# Minibinder mutations against a bacterial plasmid stabilization protein

Target, a bacterial plasmid stabilization protein: MPRITFHPDVVKEVKSSYIWYQKQANGLGEDYLTELERSYQAIVELPETWPNFKKGFRRFLLSKFPFSIIYHFNGSTVFVVAVMHNSRKPGYWIERK

Starting binder: MTEEQRQEKVDLGVDFYVDRRVEAGVSAERAKAVIERFVAKLISKVYDNEPLTEADIDEILRRGEARLKALQ

Backbone model:
């Protein structure tokens, strides 16, 4: 199975979203993390199945939360560059490598 | 993993712990559980896949609690 790595800005994005959801309802931030974990696992299992997006990056759309995982796959490693809110203008992560 | 990279991972954990305690208002026990979960699955995979040690996790918790006391 391929390796997976995260840009440090992804950790900051996930933290901010987790805190926001946990403020909305007890347990909601935990649900968000659970779906992210399952999504990362799905990407690692089939890294080339998810749609191409921009500039060689692919997009995995979460089902319960309005976020997308933006990643690149080089044949051996999945590089996650963003967990982007679907309403945000894409492209701010293109320089993340 | 370099010491600079290790420190950056630890710093991410400390920020997460403090924000969960302050912004979400959760107990120390719940915040600790999230750090243990996140370190294993997210923070440890920044830069590389070298896991943070139990001592690193203890450092996150200790520094997080110290920062909370300074805010009070």
């Amino acid at each position: 199975m391929p390796r997976i790595t995260f840009h440090p800005d992804v950790v900051k994005e996930v933290k901010s979203s987790y805190i926001w959801y946990q403020k909305q309802a007890n347990g909601l931030g935990e649900d968000y993390l659970t779906e992210l974990e399952r999504s990362y696992q799905a990407i690692v299992e089939l890294p080339e199945t998810w749609p191409n997006f921009k500039k060689g990056f692919r997009r995995f759309l979460l089902s319960k939360f309005p976020f997308s995982i933006i990643y690149h796959f080089n044949g051996s490693t999945v590089f996650v560059v963003a967990v982007m809110h679907n309403s945000r203008k894409p492209g701010y992560w293109i320089e993340r490598k | 993993m370099t010491e600079e990279q290790r420190q950056e991972k630890v710093d991410l954990g400390v920020d997460f712990y403090v924000d969960r305690r302050v912004e979400a208002g959760v107990s120390a026990e719940r915040a600790k559980a999230v750090i243990e979960r996140f370190v294993a699955k997210l923070i440890s995979k920044v830069y590389d896949n070298e896991p943070l040690t139990e001592a690193d996790i203890d450092e996150i918790l200790r520094r997080g609690e110290a920062r909370l006391k300074a805010l009070q």

All structures and binding outcomes described here were computed, not measured.

## Val46Ile and Tyr47Glu

The first candidate changed two binder loop residues that both rested against the target's Pro8. Predicted binding was greatly reduced relative to the starting design, which remained the baseline. No reliable complex emerged. Added bulk at 46 or a negative charge at 47 may have disturbed the fit around Pro8.

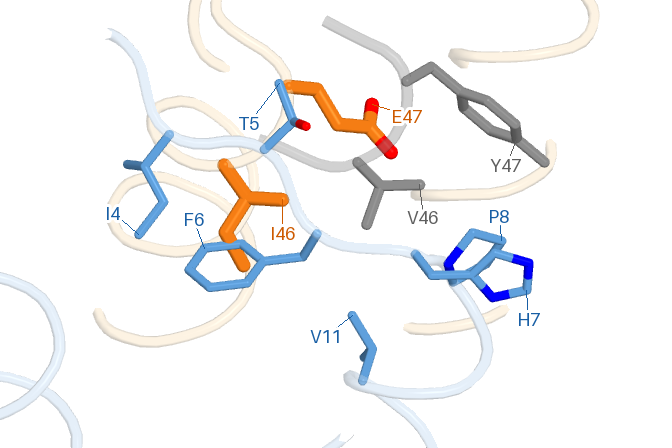
Val46Ile and Tyr47Glu overlaid on the baseline pose near target Phe6 and Pro8, with old side chains gray, new ones orange and target residues blue. Throughout, dashed lines are the polar contacts of just the one model drawn; the discussion ignores those that don't recur across predictions.

## Arg20Lys

Arg20, in the binder's first helix, lay against target Tyr18 and hydrogen-bonded to it. With lysine there, the candidate was predicted to bind far worse and could not be placed with confidence. Keeping the positive charge was apparently not enough to replace arginine.

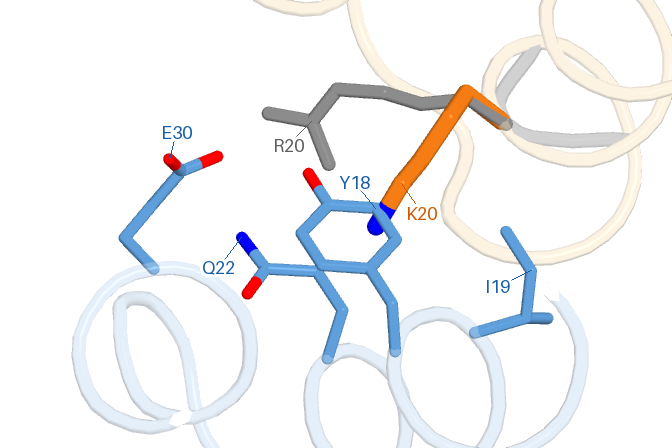
Arg20Lys overlaid on the baseline pose beside target Tyr18, Ile19, Gln22 and Glu30.

## Leu42Glu

Leu42, in the binder's second helix, sat against target Phe6, Val11 and Val14. The calculation strongly disfavored glutamate and gave no dependable pose. Burying a carboxylate among these hydrophobic residues would probably strip away its water without offering a polar partner.

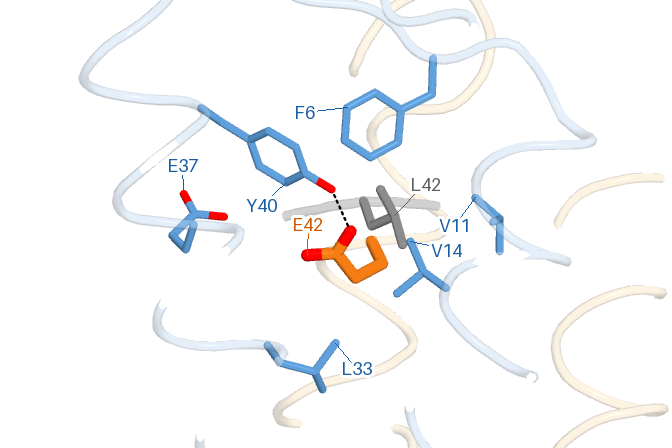
Leu42Glu with target Phe6, Val11, Val14 and their neighbors.

## Val46Met

This mutation replaced only binder Val46, a contact of target Pro8. It was expected to hurt badly, and the binding geometry became uncertain. A long, flexible side chain may fit this loop less well than compact valine.

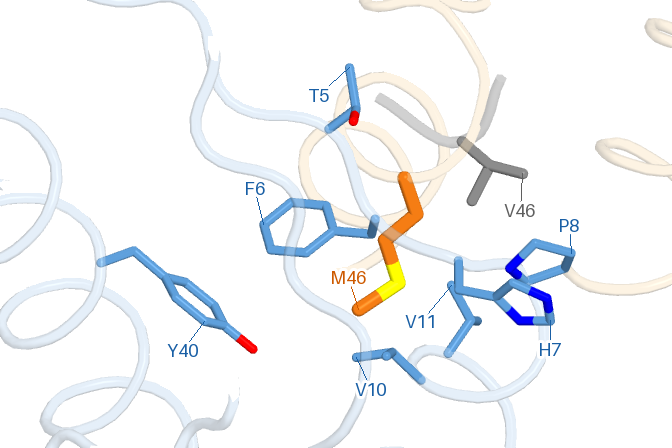
Val46Met overlaid on the baseline pose near target Phe6, Pro8 and Val11.

## Lys41Val

Binder Lys41, in the second helix, lay alongside target Glu37 and formed a salt bridge with it. Valine sharply reduced predicted binding, leaving no trustworthy pose. A short, uncharged side chain cannot pair with glutamate, and valine's branching may also have weakened the helix.

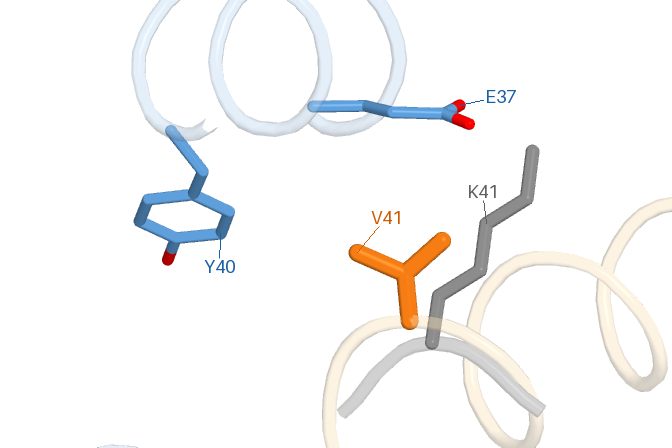
Lys41Val with target Glu37 and Tyr40.

## Phe16Tyr

Phe16, in the binder's first helix, nestled against target Lys15 and Tyr18. The tyrosine candidate was predicted to bind much worse, and its placement was unresolved. Tyrosine adds only a hydroxyl, suggesting little tolerance for extra size or polarity at the ring's tip.

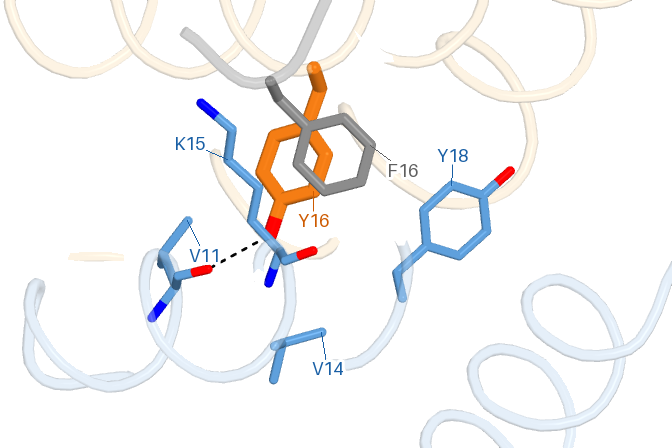
Phe16Tyr with target Val11, Val14, Lys15 and Tyr18.

## Phe16Met

Methionine was tried in place of the same binder ring beside target Lys15 and Tyr18. It was heavily disfavored by the calculation, with no convincing complex. Hydrophobicity alone seemed insufficient, so the flat, rigid shape of phenylalanine probably mattered.

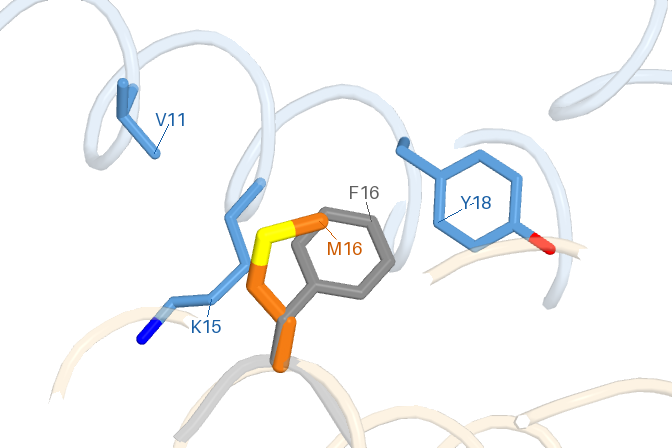
Phe16Met overlaid on the baseline pose near target Val11, Lys15 and Tyr18.

## Arg20Pro and Glu23Leu

These mutations replaced binder Arg20, the hydrogen-bond partner of target Tyr18, and binder Glu23, which touched target Ile19. Predicted binding was essentially unchanged, and the baseline was kept.

Neither new residue held a lasting target contact. Binder Lys41 also lost its salt bridge, and binder Lys45 left target Ile4. New contacts may have compensated: binder Val22 met target Ile19, binder Arg37 met target Glu37, and binder Arg30 formed a salt bridge with target Glu30.

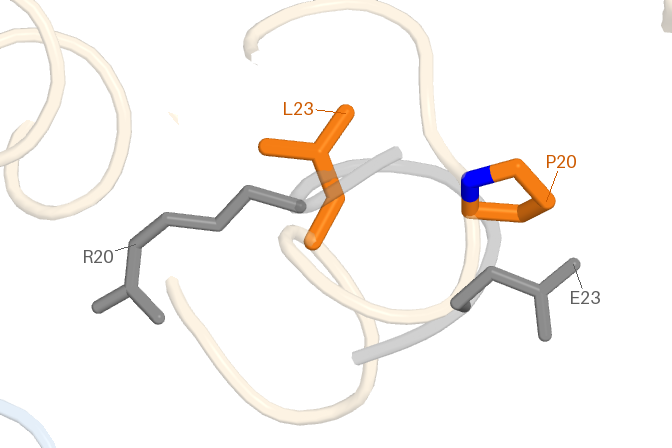
Arg20Pro and Glu23Leu, with the old binder overlaid on the new pose and no target residue close enough to draw.

## Arg20Tyr

Binder Arg20, which touched and hydrogen-bonded to target Tyr18, was next changed to tyrosine. Predicted binding was greatly improved, and this candidate became the baseline.

Tyr20 kept both interactions and also reached target Ile19 and Gln22. Elsewhere, binder Phe38 gained contact with target Glu30, while binder Asp19 parted from target Ile19. The ring's broader coverage of the target helix plausibly accounted for the gain.

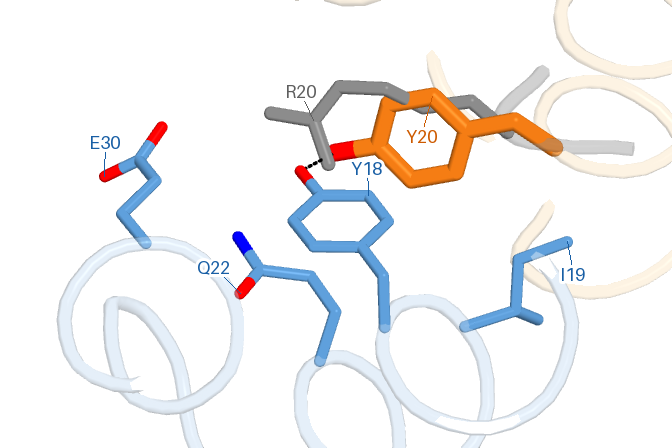
Arg20Tyr with target Tyr18, Ile19, Gln22 and Glu30.

## Leu42Ser and Val46Arg

Binder Leu42 had covered target Phe6, Val11 and Val14, and binder Val46 had touched target Pro8. Replacing both was expected to hurt severely, and no reliable pose was found. Serine may have left the hydrophobic patch unfilled, or arginine may have crowded the loop; their effects could not be separated.

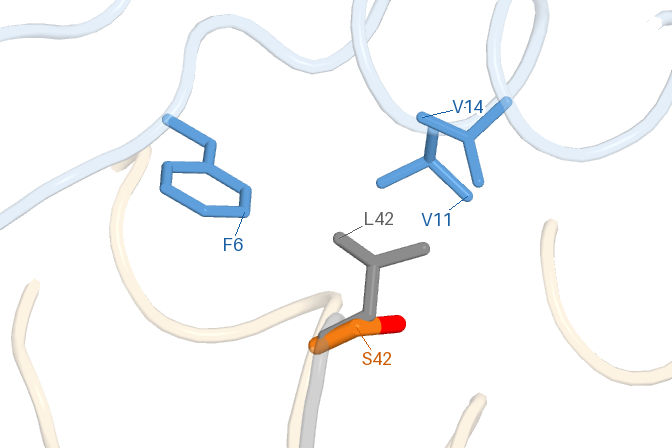
Leu42Ser overlaid on the baseline pose near target Phe6, Val11 and Val14.

## Phe16Gln

Glutamine replaced the binder phenylalanine that leaned on target Lys15 and Tyr18. Predicted binding was reduced by a wide margin, and the complex was poorly defined. Together with the tyrosine and methionine results, this pointed to a need for a nonpolar aromatic ring.

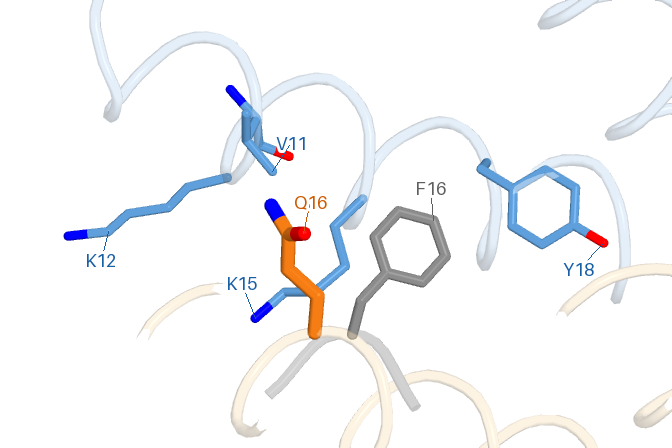
Phe16Gln overlaid on the baseline pose near target Val11, Lys12, Lys15 and Tyr18.

## Gln5Arg and Tyr47Arg

Gln5, in the binder's first helix, had no persistent target contact, while binder Tyr47 touched target Pro8. The double mutant was predicted to bind better, and both arginines joined the baseline.

Arg47 stayed against Pro8 and added a backbone-to-backbone hydrogen bond with target Phe6. Arg5 made no lasting contact, and binder Phe38 lost target Glu30. A better-seated loop may have helped, but the new bond did not use arginine's side chain, and neither mutation was tested alone.

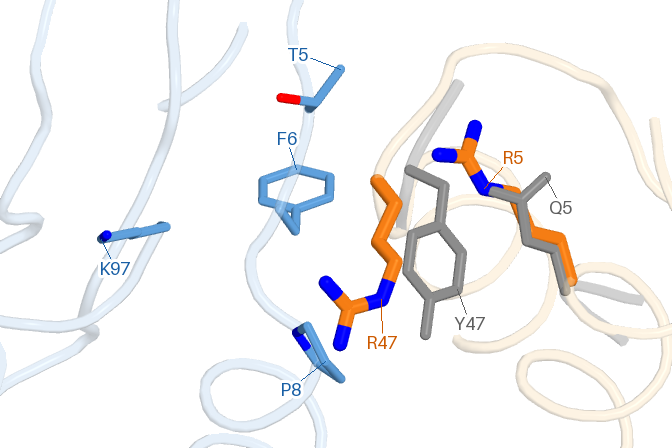
Tyr47Arg and Gln5Arg with target Thr5, Phe6, Pro8 and Lys97.

## Tyr20Met and Leu42Met

Binder Tyr20 spanned target Tyr18, Ile19 and Gln22, and binder Leu42 met target Phe6, Val11 and Val14. The calculation favored the candidate with two methionines, and both were carried forward.

Met42 kept leucine's partners, while Met20 touched only Tyr18, without the hydrogen bond. Binder Phe16 gained target Val14, and binder Ala24 gained target Ile19 and Gln22. The flexible side chains may have let their neighbors settle closer, though neither could be credited individually.

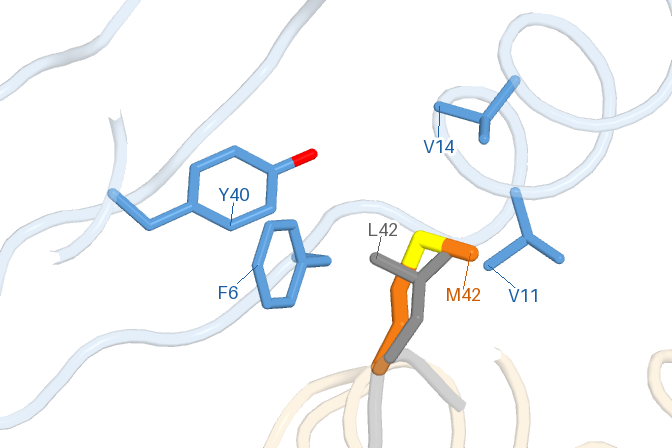
Leu42Met with target Phe6, Val11, Val14 and Tyr40.

## Glu8Val and Glu23Tyr

In the binder's first helix, Glu8 touched target Pro8 and Glu23 touched target Ile19. This candidate was predicted to bind far worse than the baseline and had no well-defined pose. The contacts did not explain why, since both glutamates had nonpolar partners.

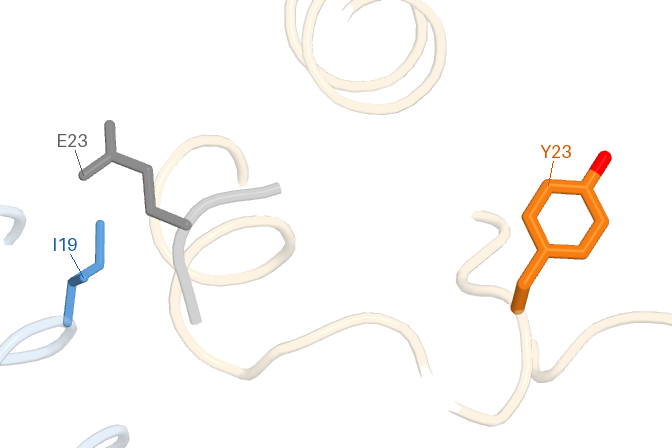
Glu23Tyr overlaid on the baseline pose beside target Ile19.

## Leu12Gly and Phe38Val

Binder Leu12 lay against target Pro8, Val11 and Lys12, and binder Phe38 against target Leu33 and Glu37. Shrinking both greatly reduced predicted binding. Gly12 made no stable contact, Val38 retained only Leu33, and binder Glu23 lost target Ile19. Lost hydrophobic surface was a likely cause, and glycine may also have loosened the first helix.

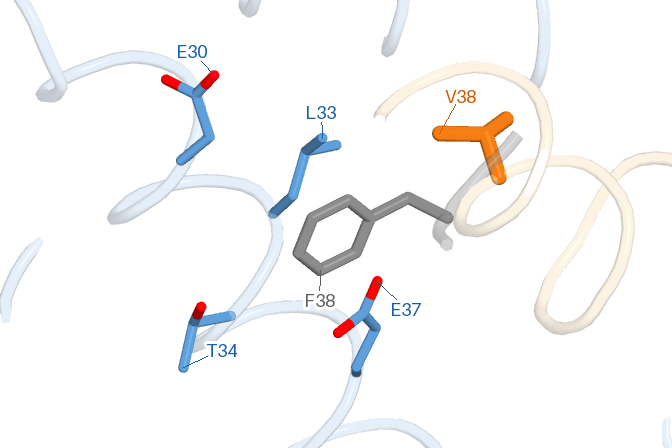
Phe38Val with target Glu30, Leu33, Thr34 and Glu37.

## Lys45Gln and Val46Pro

Lys45, ending the binder's second helix, touched target Phe6 and shared a backbone hydrogen bond with it, while binder Val46 met target Pro8. The calculation strongly disfavored this pair of mutations.

Gln45 lost steady contact, and Pro46 sat against target Thr5 instead. Binder Arg47 lost its backbone bond to Phe6, and binder Met42 and Glu23 left target Val11 and Ile19, respectively. Binder Arg37 did gain a salt bridge with target Glu37. Proline's constrained backbone may have reshaped the loop, although glutamine could have contributed.

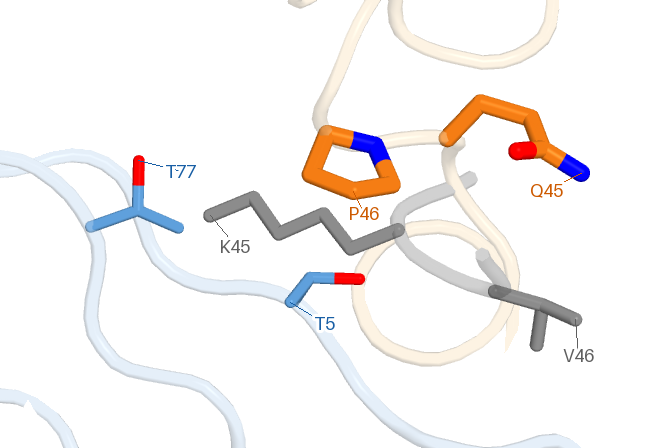
Val46Pro and Lys45Gln near target Thr5 and Thr77, with the old binder overlaid on the new pose.

## Leu12Gly and Ala24Pro

Binder Leu12 contacted target Pro8, Val11 and Lys12, and binder Ala24 contacted target Ile19 and Gln22. Together the mutations were expected to hurt greatly, and no credible complex was obtained. Glycine removed a hydrophobic side chain, and either new residue could have destabilized the first helix.

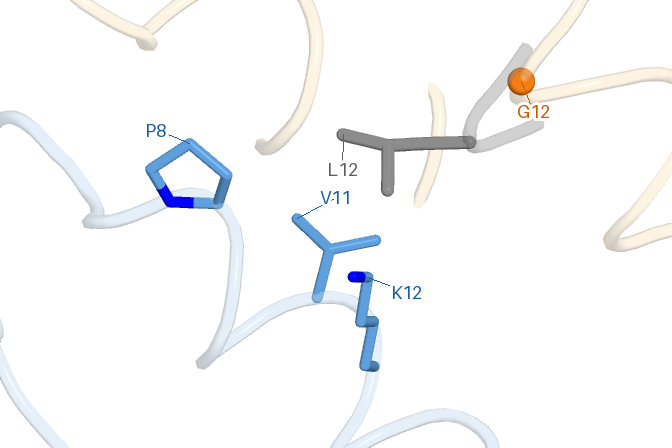
Leu12Gly with target Pro8, Val11 and Lys12.

## Gln5Arg, Arg20Met, Leu42Met and Tyr47Arg combined

The best design carried these four mutations. It was predicted to bind far better than the starting binder, with a confidently modelled interface.

Final binder: MTEERRQEKVDLGVDFYVDMRVEAGVSAERAKAVIERFVAKMISKVRDNEPLTEADIDEILRRGEARLKALQ

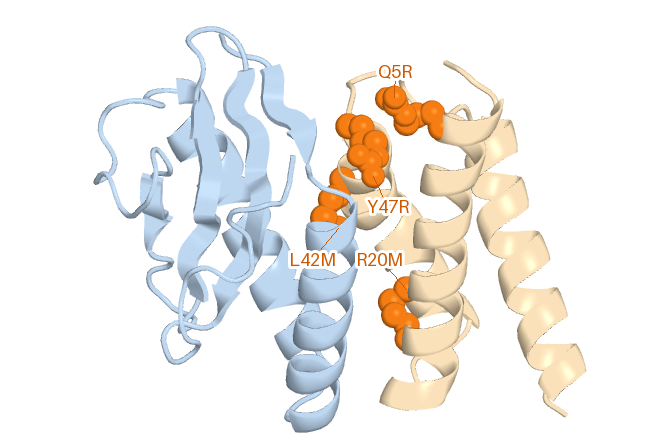
The whole final complex, with the target pale blue, the binder pale orange and the side chains changed from the start as orange spheres.

## What the predictions favored against this target

The predictions favored a hydrophobic core on the binder: Leu12 against target Pro8 and Val11, Phe16 against target Val14, Lys15 and Tyr18, Phe38 against target Leu33, and methionine or leucine at 42 over target Phe6, Val11 and Val14. Beside target Tyr18, binder position 20 did well with tyrosine or, alongside Met42, methionine, so neither a charge nor a hydrogen bond appeared essential there.

Around that core, the best model paired binder Asp19, Arg30 and Lys41 with the oppositely charged target Lys15, Glu30 and Glu37, respectively. It kept compact binder Val46 on target Pro8, flanked by backbone hydrogen bonds from binder residues 45 and 47 to target Phe6.

The calculations argued against replacing binder Phe16, even with tyrosine, and against lysine at 20, valine at 41, glutamate at 42 or methionine at 46. With less certainty, because the mutations came in pairs, they also disfavored other replacements of binder Val46, trimming Leu12 or Phe38, proline at 24, and exchanging Glu8 and Glu23 for more hydrophobic residues.